# Study Guide: Fitting a Nanobody to a Bacterial Thioesterase

How does a small binder hold a surface that is greasy in one place and charged in the next? Greasy side chains want greasy neighbors and a close fit, while a charged residue wants an opposite charge or a hydrogen-bonding partner. The target here, a thioesterase from a Planctomycetaceae bacterium, poses both demands within one site. The binder is a nanobody, which meets its target mainly through three loops, CDR1, CDR2 and CDR3.

The structures and the effect of every sequence change are inferred by a prediction model, not measured, so whether any of these designs really binds is unknown.

Target: MLSEHQIQIRVGYHEVDSMGRLYHGHYFTYFEKARLELLRASGRNYRDLEEAGHFVVVTQCGCRFLAAARYDDLLTVRVVVGEVRGARAEHEYQVFNQDNLIALGHATLAMVDRDGKVRRLPPSWRTAAPSGDDPE

Starting nanobody: QVQLQESGGGLVQAGGSLRLSCAASGSISRFTLMGWYRQAPGKQRELVAVIADKATLYADSVKGRFTISRDNAKNTVYLQMDSLRPEDTAVYYCNAEKVGADYEDYWGQGTQVTVSS

Here is the predicted structure of the unmutated complex.
Amino acid sequence: MLSEHQIQIRVGYHEVDSMGRLYHGHYFTYFEKARLELLRASGRNYRDLEEAGHFVVVTQCGCRFLAAARYDDLLTVRVVVGEVRGARAEHEYQVFNQDNLIALGHATLAMVDRDGKVRRLPPSWRTAAPSGDDPE
Amino acid sequence: QVQLQESGGGLVQAGGSLRLSCAASGSISRFTLMGWYRQAPGKQRELVAVIADKATLYADSVKGRFTISRDNAKNTVYLQMDSLRPEDTAVYYCNAEKVGADYEDYWGQGTQVTVSS
Repeated sequence: MLSEHQIQIRVGYHEVDSMGRLYHGHYFTYFEKARLELLRASGRNYRDLEEAGHFVVVTQCGCRFLAAARYDDLLTVRVVVGEVRGARAEHEYQVFNQDNLIALGHATLAMVDRDGKVRRLPPSWRTAAPSGDDPE
Repeated sequence: QVQLQESGGGLVQAGGSLRLSCAASGSISRFTLMGWYRQAPGKQRELVAVIADKATLYADSVKGRFTISRDNAKNTVYLQMDSLRPEDTAVYYCNAEKVGADYEDYWGQGTQVTVSS
């Protein structure tokens, strides 16, 4: 699996609040979209996982908001795979408006079966090291 | 437990430069948000510059004049302050903020920067 991935999302009119700013809740939707595309770029997709009886749930998440985004801004959302251990994976997120960092995010993921029972993450969820970082 | 120690403050004439350093003791990941805030007398503390990994954000008032950088091997963050103005006079605080399952927020004690005309 890739250790990171980036997507671009243009802020839509329906996503801004009465102050013209991207509503904070939509950042978590953006994180999900980046996570889905990371998996696809790694040669997989969530639909195939679910057909095999593997479901990914978010057990904890958070976001630090540094600067506002507005209607029609083109954001880059970067997902970085952190620790992958047993049934859990840690993902980190960065959101850029052009060259400016505007938010940092985090999600703890778990794999469960159709009955909600926790299952070990497949070995394929460990990252290759495509950068200068040490693989482990 | 993380402790932050600022250094490099002082008195400088307008148009001059200073380099602030913030050394961290303890374990800090490259994804921890680190940076500098400042507080002038009678004003609220304001963001100056922050960095997480290689990504940065600057206050509009310092863009093009200040540069934040990070040396992960030394566990240290730097603020290069060029073209200093009297309005930059403040106490500068180093901050480290870990966003994650276990939120952590650490502050240094501050270093005074005074820019004379």

Residues are numbered sequentially along each chain, not by an antibody scheme. In the starting model, the binder's Phe31 and Leu33 (CDR1) and Ala52, Ala55 and Leu57 (CDR2) cover a largely greasy stretch of the target that includes Leu66, Val80, Phe96, Leu101 and Leu104. The binder's Asp53 pairs with the target's Arg78. The binder's Tyr37 (framework), Glu97 and Val99 (both CDR3) gather around the target's Arg64. Each mutant below is compared with the current lead, which at first is this starting design.

1. With valine 50 to tryptophan, in CDR2, is binding to the target tightened or loosened?

Result: Loosened, by the model's prediction, and the current lead stays. Val50 only grazes the target's Leu66. The model finds no settled place for Trp50, perhaps because so large a side chain is hard to fit here.

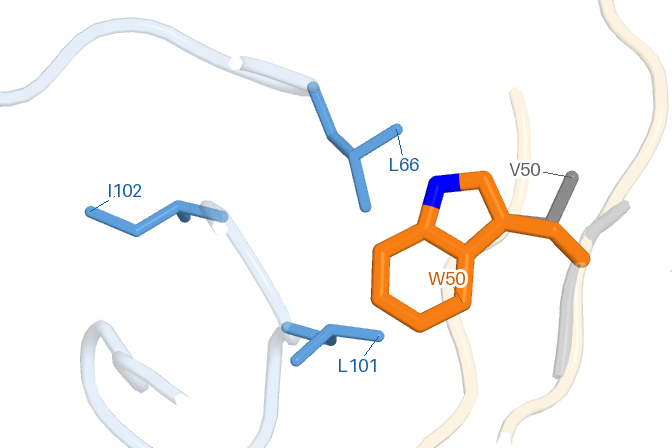
Valine 50 to tryptophan, laid onto the earlier design's pose, with the old side chain in gray, the new one in orange and the target's Leu66, Leu101 and Ile102 in blue. Each close-up shows one of several predicted models, with close polar atoms joined by dashes; the text follows the consensus of the predictions, so the two can differ.

2. I'd be much obliged if you could tell me whether alanine 52 to histidine, in CDR2, improves the affinity of this binder for the target.

Result: No, predicted affinity is about steady, and Ala52 stays. Ala52 rests against the target's Leu104. His52 keeps that contact and adds hydrogen bonds to the target's Gln94, but the binder's Leu33 loses its hold on the target's Leu66. The polar gain may be offset by the greasy loss.

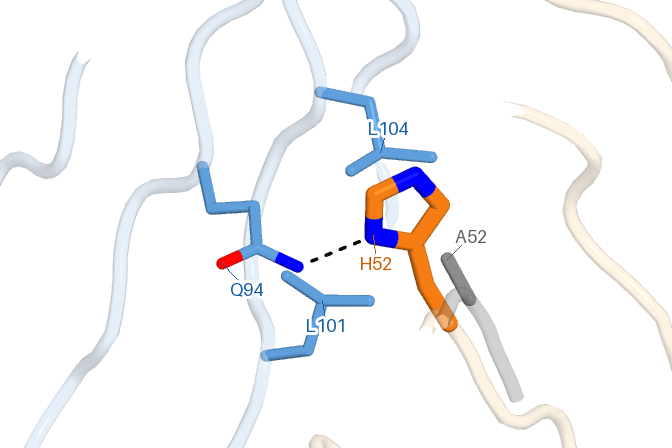
Alanine 52 to histidine, with the target's Gln94, Leu101 and Leu104.

3. Can you tell me, please, whether binding to the target gets worse or better with the valine 99 to alanine variant, in CDR3?

Result: Far worse, the model predicts, so Val99 stays. Val99 lies against the target's Arg64, whereas Ala99 has no dependable position in the model. Alanine is smaller and probably offers too little surface to hold this spot.

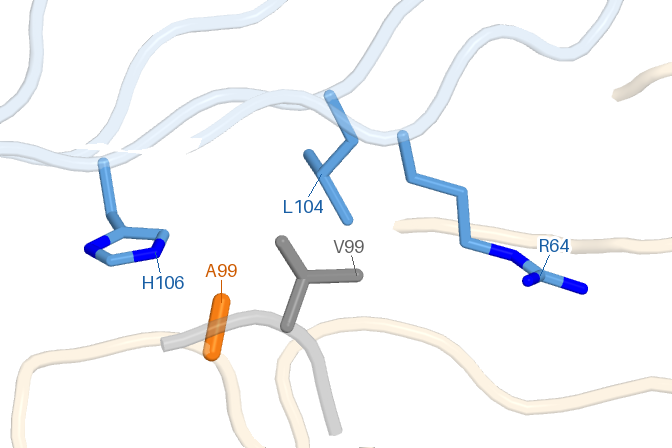
Valine 99 to alanine, with the target's Arg64, Leu104 and His106.

4. How would leucine 57 to tryptophan, in CDR2, change the interaction with the target?

Result: It would weaken it greatly, according to the prediction, and Leu57 stays. Leu57 nestles against the target's Leu66, Ala67 and Asn100. Trp57 is greasy too, yet its placement is uncertain, which suggests that its bulk suits the site poorly.

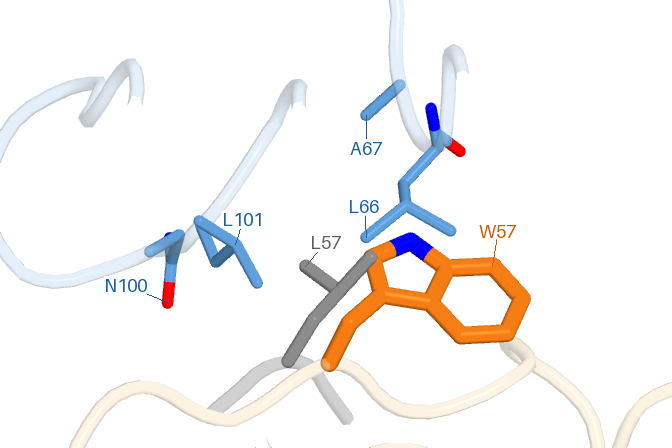
Leucine 57 to tryptophan, with the target's Leu66, Ala67, Asn100 and Leu101.

5. With phenylalanine 31 to serine, in CDR1, is binding to the target tightened or loosened?

Result: Seemingly neither; the prediction is about level, and Phe31 stays. Phe31 covers the target's Val80 and Glu92, while Ser31 does little more than graze Glu92. Losing so much contact at so little predicted cost suggests that the aromatic ring was earning little, perhaps because part of its surroundings is charged.

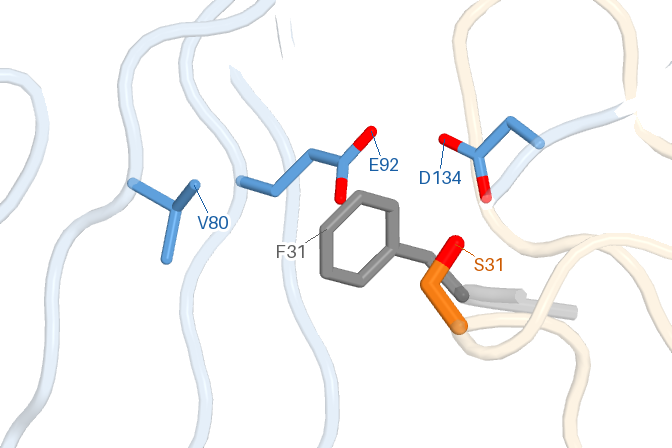
Phenylalanine 31 to serine, with the target's Val80, Glu92 and Asp134.

6. I'd be much obliged if you could tell me whether phenylalanine 31 to arginine, in CDR1, improves the affinity of this binder for the target.

Result: Yes, predicted affinity improves, and this mutant becomes the current lead. Arg31 gives up the contact with the target's Val80 and forms a salt bridge with the target's Glu92. The likely reason is charge: a positive side chain now answers a negative one.

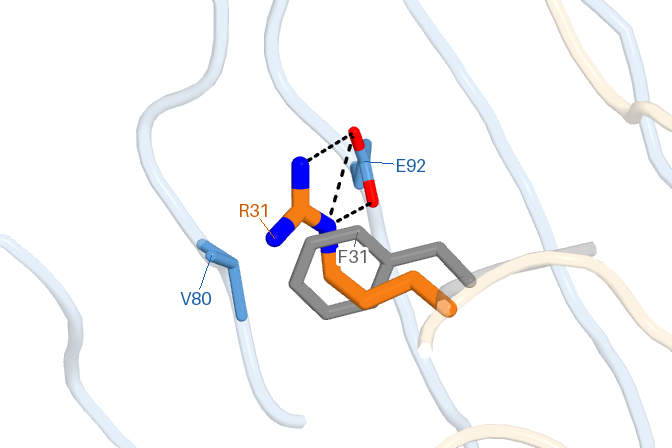
Phenylalanine 31 to arginine, with the target's Val80 and Glu92.

7. Can you tell me, please, whether binding to the target gets worse or better with the alanine 52 to phenylalanine variant, in CDR2?

Result: Better, by prediction, and the current lead now carries both Arg31 and Phe52. Ala52 touches only the target's Leu104, while Phe52 covers Leu104 and Gln94 together. A broad aromatic side chain probably buries more of this surface than alanine's single methyl group can.

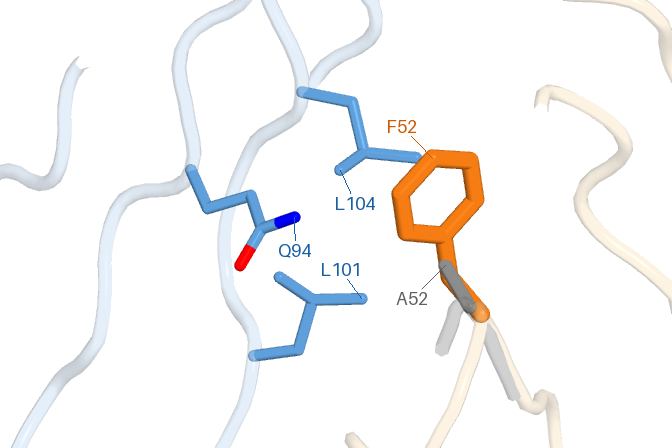
Alanine 52 to phenylalanine, with the target's Gln94, Leu101 and Leu104.

8. How would leucine 57 to asparagine, in CDR2, made together with glutamate 104 to arginine, in CDR3, change the interaction with the target?

Result: The pair is predicted to weaken it, and neither change is kept. Asn57 swaps Leu57's contacts with the target's Leu66, Ala67 and Asn100 for a hydrogen bond to the backbone of the target's Leu101. Nearby, the binder's Val50 picks up Leu66 as its Leu33 lets go of it. Residue 104 has no steady contact before or after. A polar side chain may replace a greasy one poorly here, but the two changes cannot be judged apart.

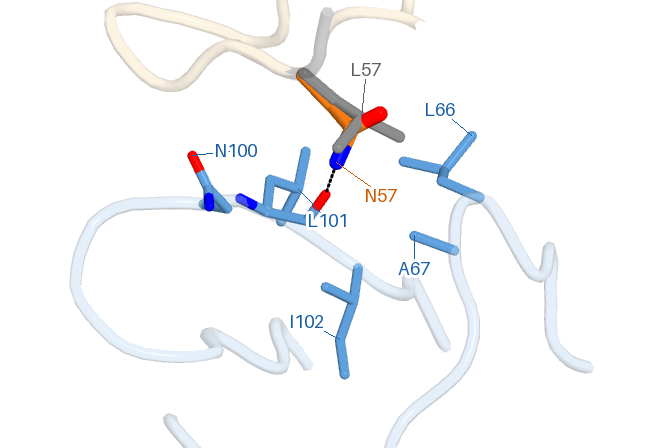
Leucine 57 to asparagine, with the target's Leu66, Ala67, Asn100, Leu101 and Ile102.

9. With glycine 100 to leucine, in CDR3, is binding to the target tightened or loosened?

Result: Loosened, the model predicts, and Gly100 stays. Gly100 lightly touches the target's His106, while Leu100 lies against the target's Glu92. This is a new contact without a predicted benefit, plausibly because a greasy side chain does nothing to satisfy a negative charge.

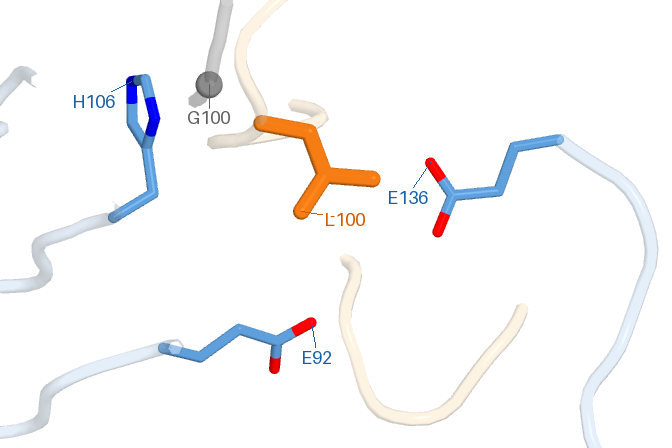
Glycine 100 to leucine, with the target's Glu92, His106 and Glu136.

10. I'd be much obliged if you could tell me whether phenylalanine 52 to leucine and leucine 57 to phenylalanine, both in CDR2, together improve the affinity of this binder for the target.

Result: No, predicted affinity drops sharply, and the current lead keeps Phe52 and Leu57. Those two side chains cover the target's Gln94 and Leu104, and its Leu66, Ala67 and Asn100, respectively. With the residues exchanged, neither position is modelled with confidence. Greasy character alone seems not to be enough, though the blame cannot be divided between the two.

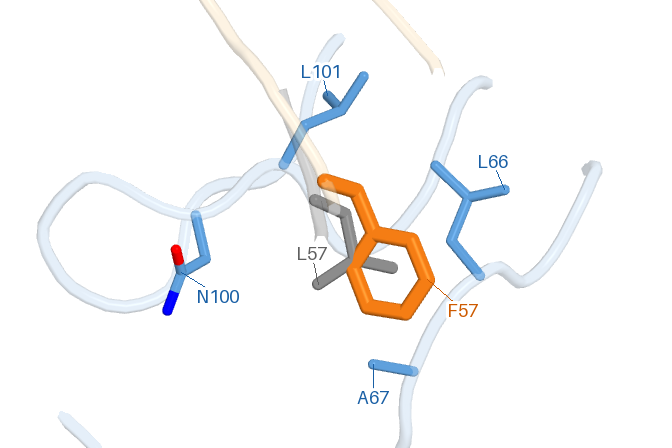
Leucine 57 to phenylalanine, with the target's Leu66, Ala67, Asn100 and Leu101.

11. Can you tell me, please, whether binding to the target gets worse or better with the phenylalanine 52 to valine variant, in CDR2?

Result: Far worse, by prediction, so Phe52 stays. Val52 leaves the target's Gln94 and Leu104 for its Leu101. In CDR3, the binder's Val99 loses the target's Arg64, while Ala101 gains a backbone hydrogen bond to the target's Gln60. Valine's smaller, non-aromatic side chain may cover too little, but size is not the whole story, since the still smaller alanine served the earlier lead.

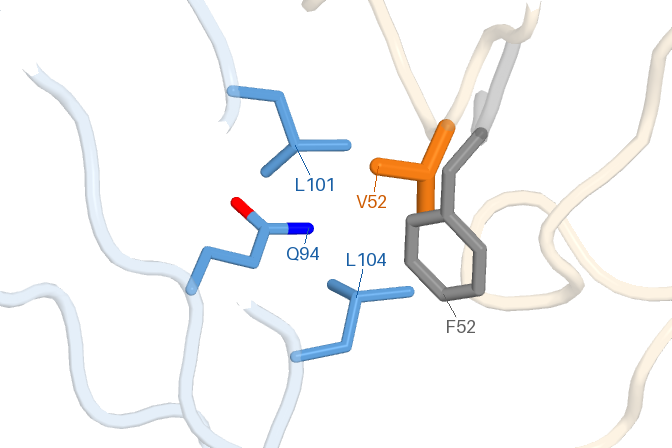
Phenylalanine 52 to valine, with the target's Gln94, Leu101 and Leu104.

12. How would phenylalanine 52 to histidine, in CDR2, made together with glycine 100 to serine, in CDR3, change the interaction with the target?

Result: It likely wouldn't change it much, on the model's estimate, and neither change is kept. His52 still covers the target's Gln94 and Leu104 and adds a hydrogen bond to Gln94. Ser100 and the binder's Ala101 each form a backbone hydrogen bond to the target's His106, but the binder's Leu33 loses the target's Leu66. Gains and losses may cancel, and the contacts do not show what each change contributes.

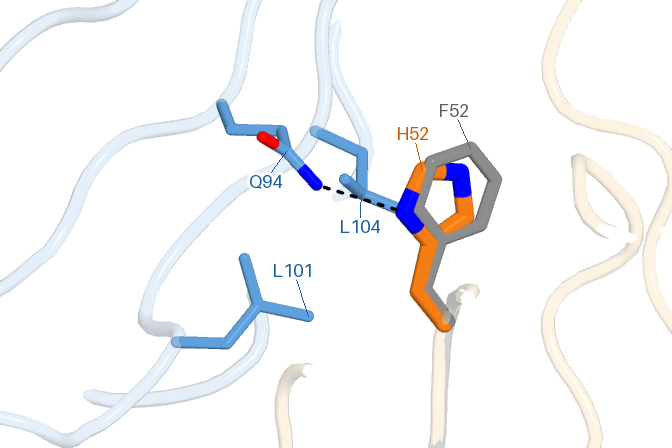
Phenylalanine 52 to histidine, with the target's Gln94, Leu101 and Leu104.

13. With arginine 31 to threonine, in CDR1, is binding to the target tightened or loosened?

Result: Loosened, in the prediction, and Arg31 stays. Arg31 holds the target's Glu92 through a salt bridge; Thr31 merely brushes it, and the binder's Leu33 also loses the target's Leu66. Threonine is polar but uncharged, so it probably cannot replace the charge pairing.

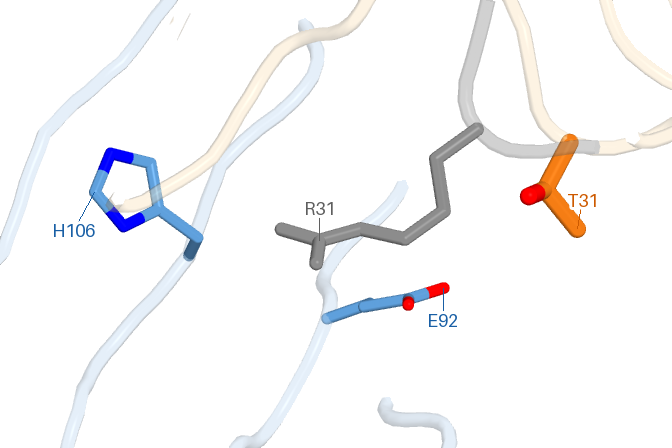
Arginine 31 to threonine, with the target's Glu92 and His106.

14. I'd be much obliged if you could tell me whether leucine 33 to tyrosine, in CDR1, improves the affinity of this binder for the target.

Result: No, predicted affinity falls steeply, and Leu33 stays. Leu33 sits against the target's Leu66 and Leu104, whereas the model cannot place Tyr33 reliably. Tyrosine is larger and carries a polar hydroxyl, either of which may suit this greasy spot badly.

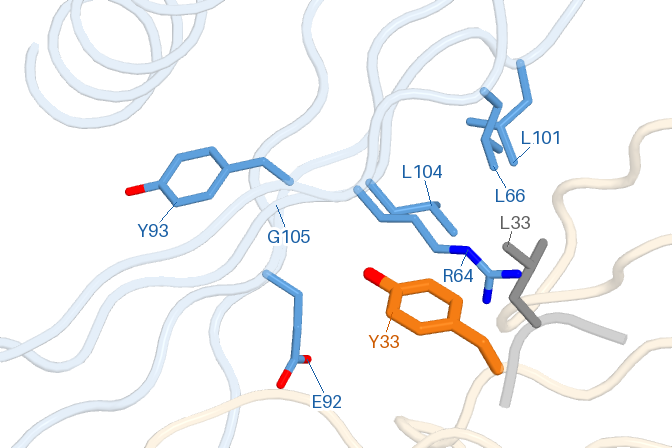
Leucine 33 to tyrosine, with the target's Arg64, Leu66, Glu92, Tyr93, Leu101, Leu104 and Gly105.

15. Can you tell me, please, whether binding to the target gets worse or better with the variant combining glycine 100 to serine and glutamate 104 to arginine, both in CDR3?

Result: Better, the model predicts, and both changes enter the lead. Where Gly100 only skims the target's His106, Ser100 makes a backbone hydrogen bond to it. Arg104, like Glu104 before it, has no steady contact with the target. The new hydrogen bond may help, but the contacts do not settle how the credit is shared.

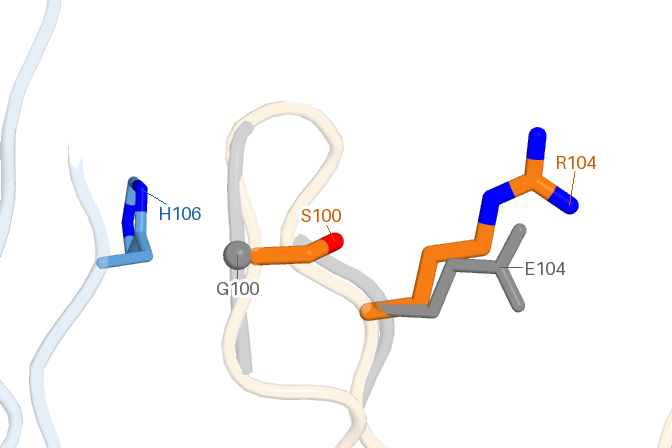
Glycine 100 to serine and glutamate 104 to arginine, with the target's His106.

This last mutant is the best design overall. It differs from the start by Arg31, Phe52, Ser100 and Arg104, and it is predicted to bind far better, through an interface modelled with confidence.

Final nanobody: QVQLQESGGGLVQAGGSLRLSCAASGSISRRTLMGWYRQAPGKQRELVAVIFDKATLYADSVKGRFTISRDNAKNTVYLQMDSLRPEDTAVYYCNAEKVSADYRDYWGQGTQVTVSS

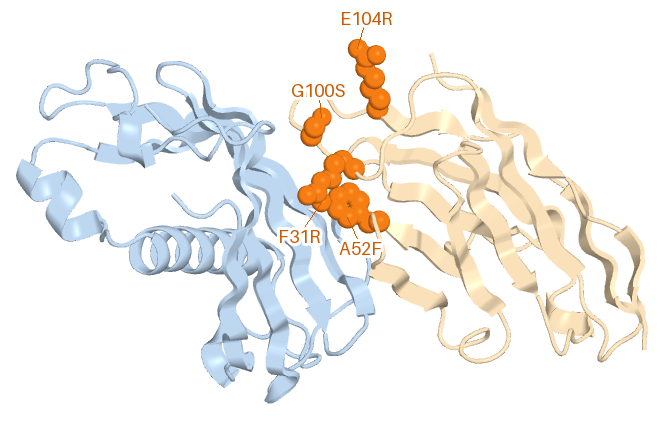
The whole final complex, with the target in pale blue, the binder in pale orange and the side chains that differ from the start as orange spheres.

What does this target want from a binder? At position 31, the predictions favor a positive charge facing the target's Glu92: arginine outranks phenylalanine and threonine, and serine only matches phenylalanine. At position 52, they favor phenylalanine over alanine and valine. Histidine ranks level with alanine when tested alone, and level with phenylalanine only alongside Ser100, so its own worth there stays open.

Leucine is favored at positions 33 and 57, against the target's Leu66 and its neighbors. Tyrosine at 33 and tryptophan at 57 both rank far worse, while asparagine and phenylalanine at 57 fared poorly only in combination with other changes. Val99 is favored over alanine, and Val50 over tryptophan. At position 100, leucine looks unfavorable and serine promising, but serine was never tested alone, nor was arginine at 104.

Around the target's Arg64, the final model keeps a salt bridge from the binder's Glu97 and a hydrogen bond from its Tyr37. Neither was varied, so keeping them is a cautious choice, not a tested one. In short, the predictions favor matching the target's charges, filling its greasy surface with side chains that fit, and avoiding bulk or polarity where leucine already sits well.